Mutations in a minibinder against a PTS EIIA domain

The target was a PTS EIIA type-2 domain-containing protein from Myxococcia.

Target sequence: MLAELLHPERVRVGLELADKEAALRAVAALLTMPEGTANEEAVYDVLLERERLASTGVGSGVAIPHGRYDGVAELRAAVAVCPAGVDFNAVDGLPVKIFVAIIGPRSMPQKHLAALAGVSRVLRDTVKRAALLNAVDNAEAYGALVDA

Starting binder sequence: SRPLTPEELLLKRSLIIAKLAAKAGKEGDEFSVYDNLGAMFSVLEPSGVESLEDADKSRRQAKVAEKAFKAAKKGDEKELKRLVRELFKIKNE

Here is the predicted structure of the unmutated complex.
């Protein structure tokens, strides 16, 4: 499931992110890869709109920012790792270090919900979280996620 | 007035999410119903993923959660909030 949504250019580790806005902008930029940043602001807006309803920080240092976006033909995911952590108003009150963001068209609501559930399940695995936090570069982090 | 405990704040936040889910149900927006309730259930089960010691508690919560989805899809805010409170009672046993 998650492997189908990822691309190596949409995974970035070792980020320094000042706040929630920076975190959302970072994953929004990643979600436009490999095509580029032409739609970055639109992606950021859909992520922020959903985040304003209730934080997507699901606990244990993980957030799953998401939104419906018709500018892509299929669901896609991006991963950002910020080892220092970001104050994200997560449900458990802890800083978020791992961001897995998902966008997809409004025409695929069931696939979108399944992707959110699948990402959450993968990231509850403490071994997976540790692998992401300890990855020495983007390729190692990508490999840890797609080899599941 | 005394400050709310972390658990009381979590319940208050969950009831706000329940209102959003019921509103989505009245508008026929099934994606938002499931999205809002999924976020709320993530809050209620974060510890159950790693070391569940009470399978009965999880089973009971799953049955209540199923009823909560039905209530939200009907737009029944009152019943949904009642079921959210029930989930918290089970969580705190």
């Amino acid at each position: 499931m998650l492997a189908e949504l990822l691309h190596p250019e949409r995974v970035r580790v070792g980020l320094e992110l000042a706040d929630k806005e920076a975190a959302l902008r970072a994953v929004a930029a990643l979600l436009t890869m490999p095509e580029g940043t032409a739609n970055e602001e639109a992606v950021y807006d859909v992520l922020l709109e959903r985040e304003r309803l209730a934080s997507t920080g699901v606990g244990s240092g993980v957030a799953i920012p998401h939104g419906r976006y018709d500018g892509v033909a299929e669901l896609r995911a991006a991963v950002a790792v910020c080892p220092a952590g970001v104050d994200f108003n997560a449900v458990d009150g802890l800083p978020v270090k791992i961001f897995v963001a998902i966008i997809g068209p409004r025409s695929m609501p069931q696939k979108h919900l399944a992707a959110l559930a699948g990402v959450s399940r993968v990231l509850r695995d403490t071994v997976k979280r540790a692998a992401l936090l300890n990855a020495v570069d983007n390729a190692e982090a990508y490999g840890a996620l797609v080899d599941a | 007035s005394r400050p709310l405990t972390p658990e009381e704040l979590l319940l208050k936040r969950s009831l706000i999410i329940a209102k959003l889910a019921a509103k989505a149900g009245k508008e026929g927006d099934e994606f938002s119903v499931y999205d809002n309730l999924g976020a709320m259930f993530s809050v209620l089960e974060p510890s159950g993923v790693e070391s569940l010691e009470d399978a009965d508690k999880s089973r009971r919560q799953a049955k209540v959660a199923e009823k909560a989805f039905k209530a939200a899809k009907k737009g029944d805010e009152k019943e949904l909030k009642r079921l959210v409170r029930e989930l918290f009672k089970i969580k705190n046993e």

Every structure and every verdict on binding here came from computation, and none from experiment.

The first mutant changed binder Asp29 to Glu, and it scored below the starting design, our initial reference. Asp29 sat in a loop and formed a salt bridge with target Arg68. Glutamate kept the charge but added a carbon, and the model could no longer place the binder reliably, so side-chain length may have mattered.

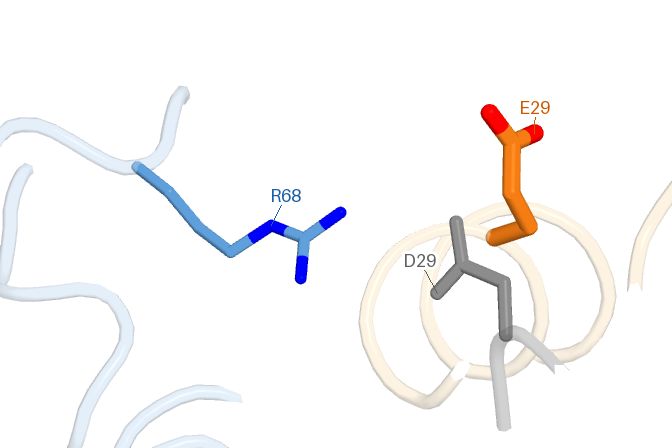
Asp29 to Glu near target Arg68, laid onto the earlier pose, with the old side chain gray, the new one orange and the target blue. Only one of the repeated predictions is pictured each time, with dashes for its possible hydrogen bonds; the description keeps to bonds found in a majority of the models.

Changing binder Arg13 to Leu, in helix 1, made binding less likely by the model. Arginine had rested against target Val91. Leucine might seem a natural partner for valine, but the mutant had no dependable pose from which to read an explanation.

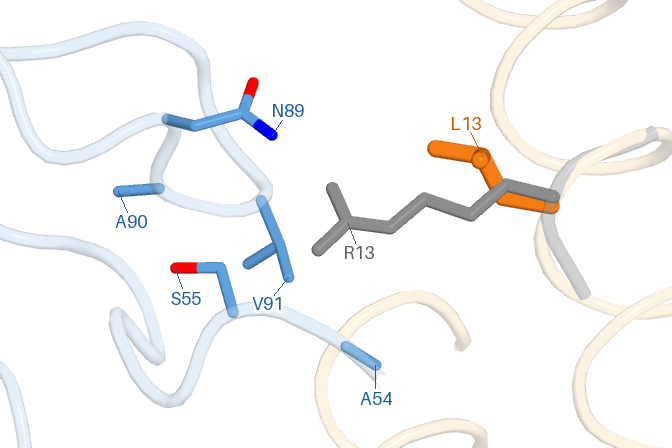
Arg13 to Leu, laid onto the earlier pose, near target Asn89, Ala90 and Val91.

The next mutant combined Leu10 to Gln, Arg13 to Ile and Val43 to Glu, and scored below the reference. All three original binder residues met target Val91, though Leu10 only grazed it. The mutant's placement was uncertain. Polar groups may have suited that nonpolar spot poorly, but no single mutation could be blamed.

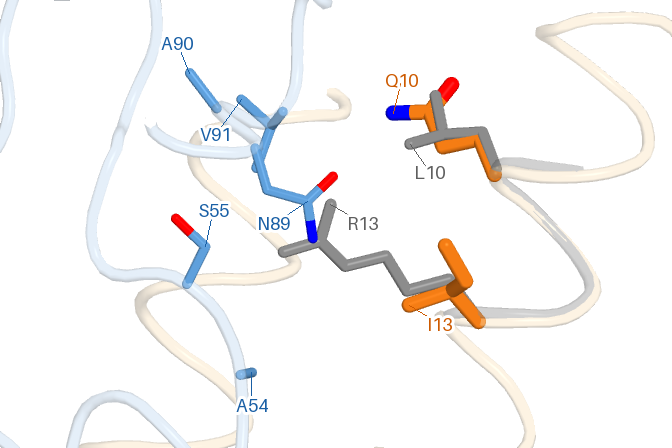
Arg13 to Ile and Leu10 to Gln, laid onto the earlier pose, near target Asn89, Ala90 and Val91.

With binder Glu50 to Trp, the design scored below the reference. This loop glutamate had no consistent contact with the target, and the tryptophan mutant could not be positioned with confidence, so the contacts left the result unexplained.

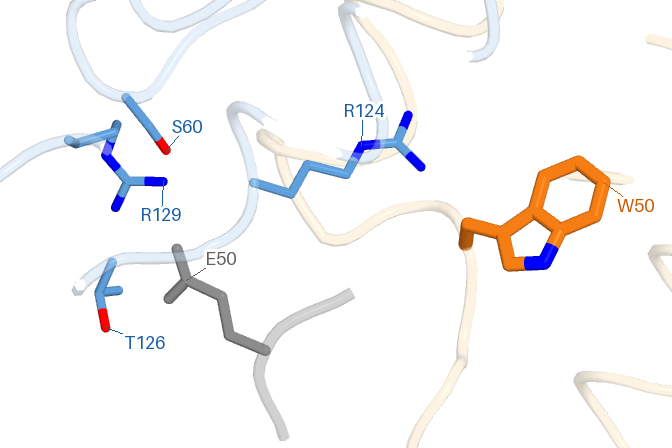
Glu50 to Trp, laid onto the earlier pose, near target Ser60, Arg124, Thr126 and Arg129.

Binder Pro46 to Ile, in helix 2, scored far above the starting design and became the reference. Proline had made no lasting contact, whereas isoleucine settled against target Val58, Gly59, Ser120, Leu123 and Arg124. The pose shifted too: binder Arg13 gained a hydrogen bond to the backbone of target Asn89, while binder Glu30 and Phe31 met target Pro109 and Arg106, respectively. A branched hydrophobic side chain probably anchored the helix on an unused patch, and removing proline may also have eased the backbone.

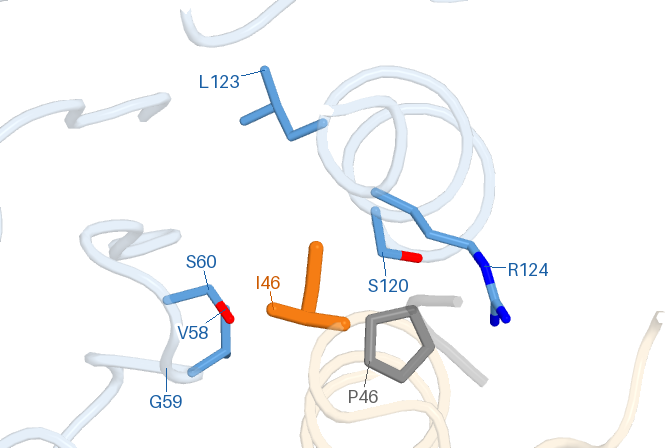
Pro46 to Ile, with the old binder laid onto the new pose, near target Val58, Ser120, Leu123 and Arg124.

Next door, binder Glu45 to Ile made binding more likely by the model, and joined Ile46 in the reference. Glutamate had formed a hydrogen bond with target Ser120 and a salt bridge with target Arg121. Isoleucine instead lay against target Ala117, Ser120 and Arg121, with a backbone hydrogen bond to Arg124, while binder Ser42 picked up a bond to target Ser120. Nonpolar packing along this target helix was apparently worth more than the charge pair.

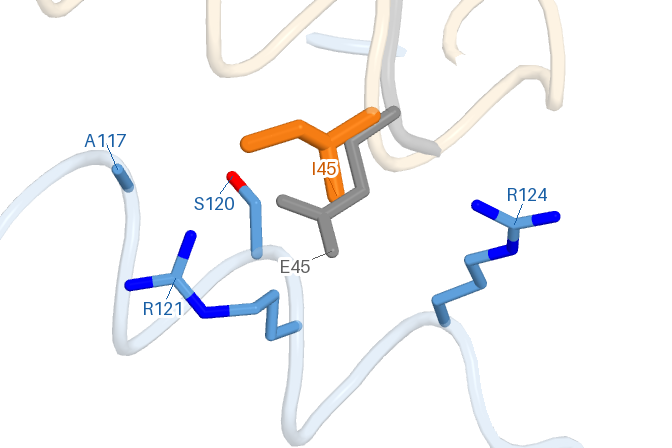
Glu45 to Ile beside target Ala117, Ser120, Arg121 and Arg124.

A mutant carrying Arg13 to Lys, Glu30 to Leu and Asp35 to Glu scored about level with the reference and was not kept. Binder Lys13 still touched target Val91, but lacked arginine's hydrogen bonds to the target backbone at Asn89 and Ala90. Binder position 30 only brushed target Pro109 either way. Binder Glu35 kept the hydrogen bond to target His66, while the salt bridge to Arg50 and the bond to His112 gave way to simple packing. The polar losses were either cheap or offset within the combination.

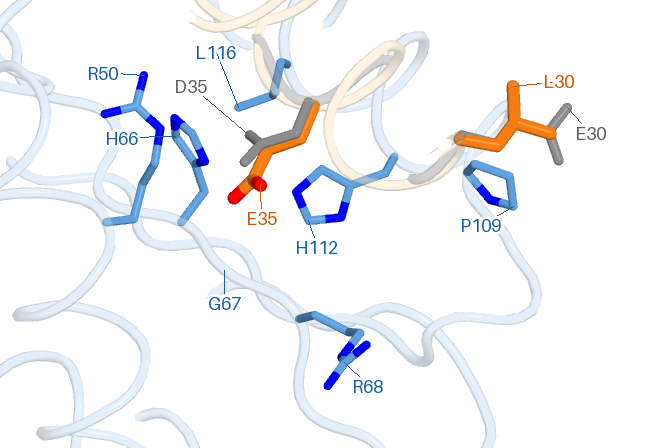
Asp35 to Glu and Glu30 to Leu near target Arg50, His66, Pro109 and His112.

Binder Tyr34 to His left predicted binding essentially unchanged, and tyrosine stayed. From helix 2, both rings lay against target Pro109, Gln110 and Leu113, suggesting that the smaller one covered this surface adequately.

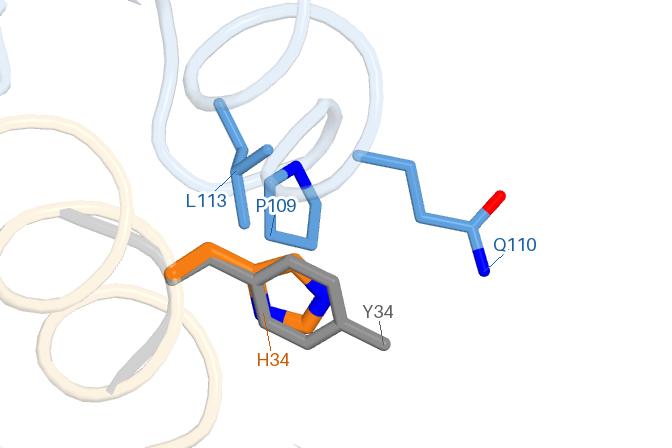
Tyr34 to His beside target Pro109, Gln110 and Leu113.

Together, Arg13 to Ser, Tyr34 to Ile and Glu53 to Arg scored far below the reference. Binder Ser13 retained contact with target Val91 but lost the bonds to the target backbone, and binder Ile34 no longer reached target Gln110. Binder loop position 53 had no regular partner before or after. Elsewhere, binder Asn36 lost its hydrogen bond to target Arg50, and Ile46 its contact with target Arg124. Shorter reach at positions 13 and 34 was a plausible cause, though the mutations were not separated.

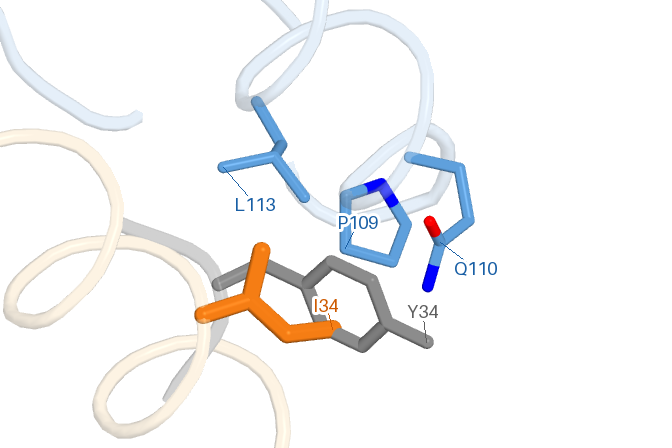
Tyr34 to Ile beside target Pro109, Gln110 and Leu113.

Binder Ala39 to Trp made the design far less likely to bind, by the model. This helix 2 alanine had sat in light contact with target Arg50, His66 and Leu116. Tryptophan pressed against target Arg50, Ala54, Ser55, Thr56 and His66. Binder Tyr34 gained a hydrogen bond to target Gln110, but Asn36 lost its bond to target Arg50. Despite touching more of the target, the large ring probably crowded a space suited to a methyl group.

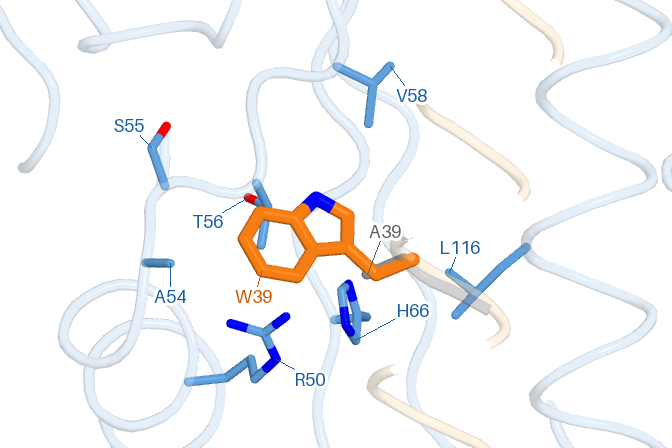
Ala39 to Trp among target Arg50, Ala54, Ser55, Thr56 and His66.

Changing binder Ser42 to Ala made no appreciable difference to the score, and the reference stood. Serine had hydrogen-bonded to target Ser120 and the backbone of Leu116. Alanine still bonded to Ser120 through its own backbone, and binder Ile46 traded target Gly59 for Ser60. The hydroxyl therefore seemed dispensable.

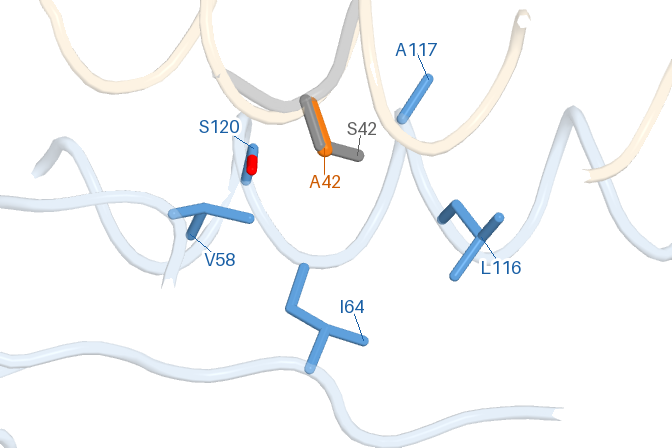
Ser42 to Ala near target Val58, Ile64, Leu116 and Ser120.

At the same position, Ser42 to Asn also scored on a par with the reference and was set aside. Asparagine kept a hydrogen bond to target Ser120 and leaned on Val58, Ile64 and Leu116. Among other rearrangements, binder Arg13 exchanged its bond to the target backbone at Ala90 for bonds at Ser55 and Gly57, and binder Val43 left target Val91. Position 42 appeared to tolerate several modestly sized side chains.

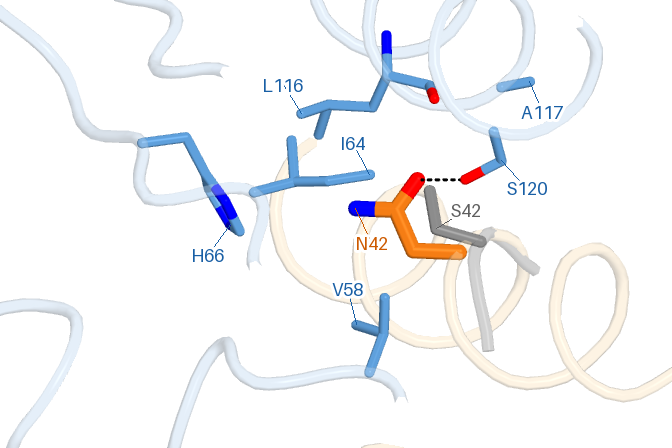
Ser42 to Asn near target Val58, Ile64, Leu116 and Ser120.

Binder Lys91 to Ser, in helix 4, scored much like the reference and was not carried forward. Neither side chain engaged the target steadily. Binder Phe31 gained contact with target Gly67 and Asp35 lost its hydrogen bond to target His112, with no evident net effect.

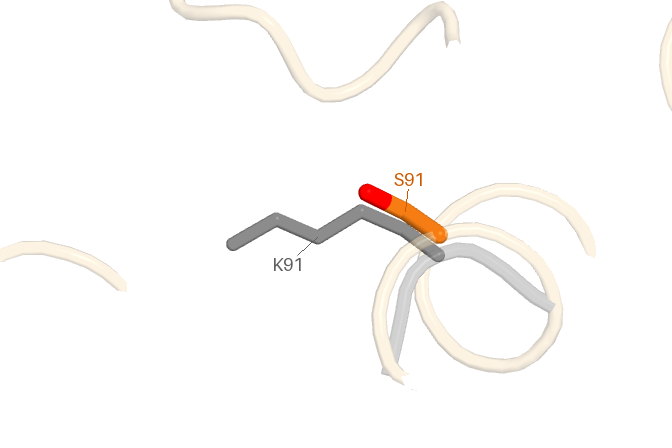
Lys91 to Ser, with no target residue close enough to be drawn.

Binder Phe31 to Gln dropped the score far below the reference. The ring, on helix 2, had nestled among target Arg68, Arg106, Pro109 and His112. Glutamine kept the arginines and bonded to the Arg106 backbone, but left the proline and histidine. A turn away, binder Asp35 switched its salt bridge from target Arg50 to Arg68 and lost its bonds to target His66 and His112. The ring may thus have both filled its site and steadied the neighboring polar network.

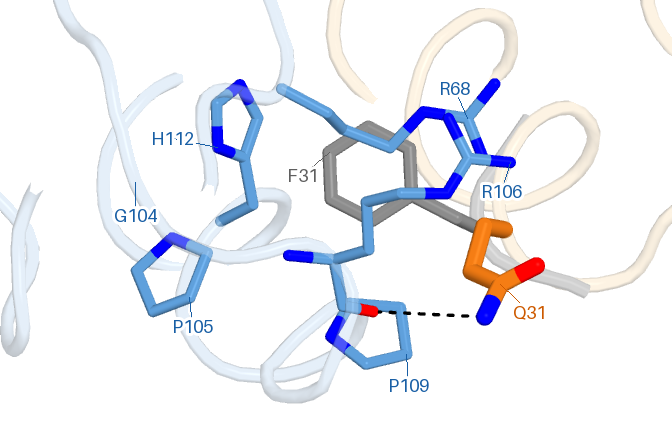
Phe31 to Gln among target Arg68, Arg106, Pro109 and His112.

Back in helix 1, binder Leu20 to Val made binding far less likely in the model. Leucine had met target Leu53, a contact the shorter valine did not maintain. Along the same helix, binder Leu9 came away from target Asp92, and Arg13 lost its bonds to the target backbone at Asn89 and Ala90. The leucine pairing probably helped hold this helix against the target.

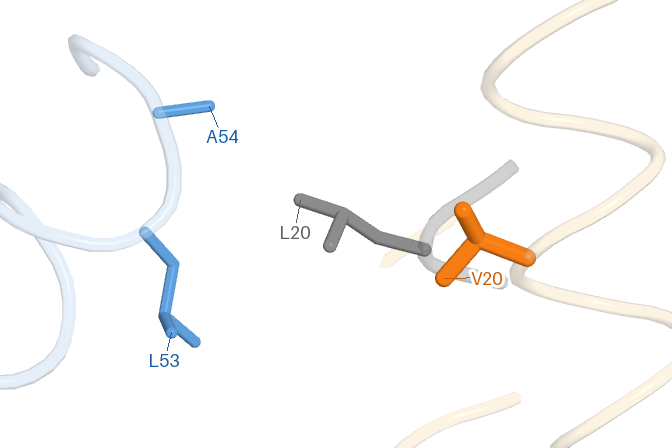
Leu20 to Val beside target Leu53 and Ala54.

The mutant with binder Phe31 to Asp scored far below the reference. Aspartate formed a salt bridge with target Arg106, but the ring's packing was gone, and binder Asp35 lost its hold on target His112. As with glutamine, a new polar interaction apparently could not replace a broad nonpolar surface, even beside arginines.

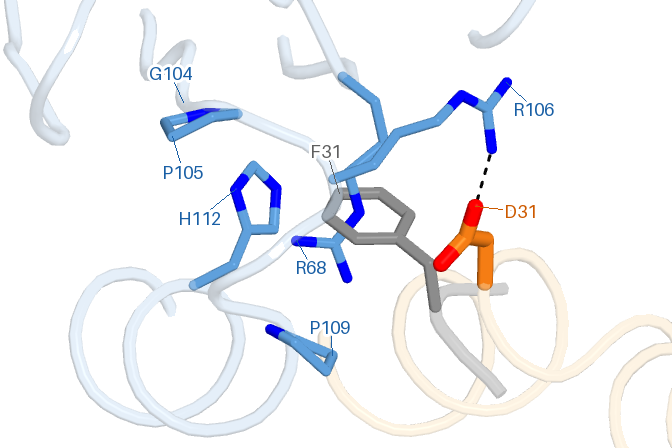
Phe31 to Asp among target Arg68, Arg106, Pro109 and His112.

Binder Leu20 to Phe scored below the reference, so leucine remained. Phenylalanine still touched target Leu53, and the contacts alone did not explain the decline. Taken with valine, the result suggested that shape and length mattered here as well as hydrophobicity.

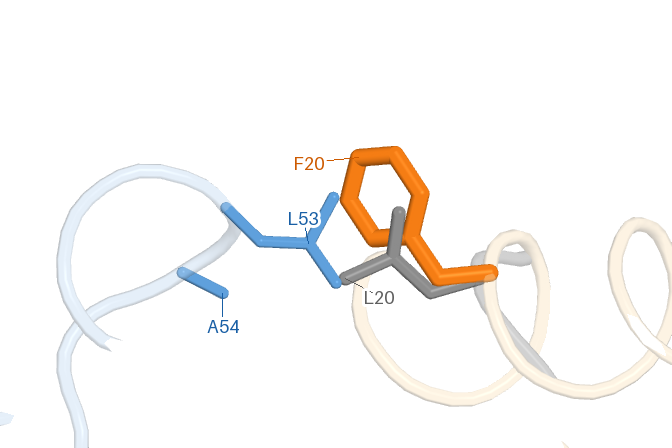
Leu20 to Phe beside target Leu53 and Ala54.

Combining Ile17 to His, Glu50 to Ile and Phe69 to Ile gave a mutant that scored above the reference and replaced it. In helix 1, binder Ile17 had only skimmed target Ala54, whereas histidine rested against it and hydrogen-bonded to target Arg50. Binder position 50 kept its backbone bond to target Arg124, and position 69, in helix 3, gave up contact with target Leu113. Binder Arg13 exchanged target Ala90 for Ser55 and Gly57 as backbone partners, although that had also happened with Ser42 to Asn, without benefit. The histidine bond may have helped, but the gain belonged to the three mutations together.

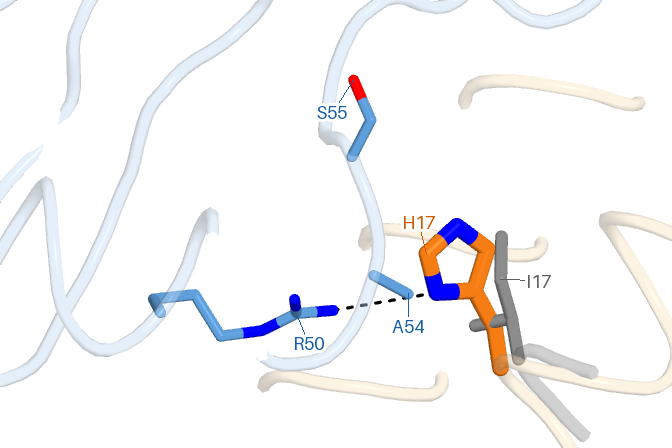
Ile17 to His beside target Arg50, Ala54 and Ser55.

That mutant was the best overall, and it scored far above the start. It carried Ile17 to His, Glu45 to Ile, Pro46 to Ile, Glu50 to Ile and Phe69 to Ile.

Final binder sequence: SRPLTPEELLLKRSLIHAKLAAKAGKEGDEFSVYDNLGAMFSVLIISGVISLEDADKSRRQAKVAEKAIKAAKKGDEKELKRLVRELFKIKNE

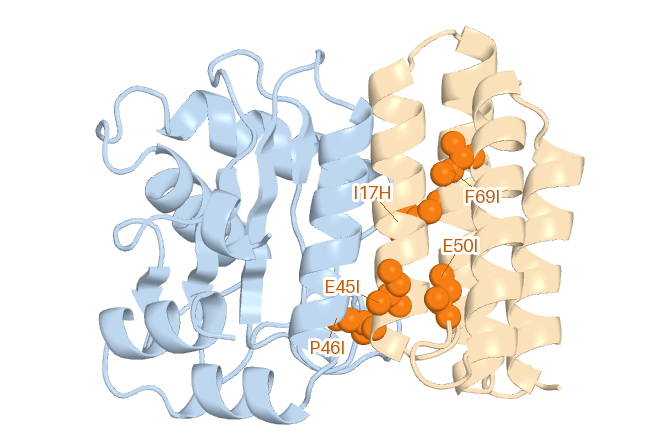
The final complex, with the target pale blue, the binder pale orange and the side chains that differ from the start as orange spheres.

So what did this target want from a binder? The predictions favored hydrophobic anchors along binder helix 2: Ile46 against target Val58 and Leu123, Ile45 along target Ala117 to Arg121, and the Phe31 ring beside target Pro109 and His112. On helix 1, they favored leucine at position 20, facing target Leu53. The preferred design also held a polar network, with binder His17, Asp35 and Asn36 around target Arg50, and Arg13 reaching the target backbone, though the individual shares were less certain. Binder position 34 accepted either ring tested, and position 42 took serine, alanine or asparagine.

The predictions disfavored proline at binder position 46, polar replacements at 31, a bulky ring at 39, and valine or phenylalanine at 20. In the starting design, they also disfavored glutamate at 29, leucine at 13 and tryptophan at 50. At both 31 and 45, they preferred a well-fitted nonpolar side chain to a salt bridge.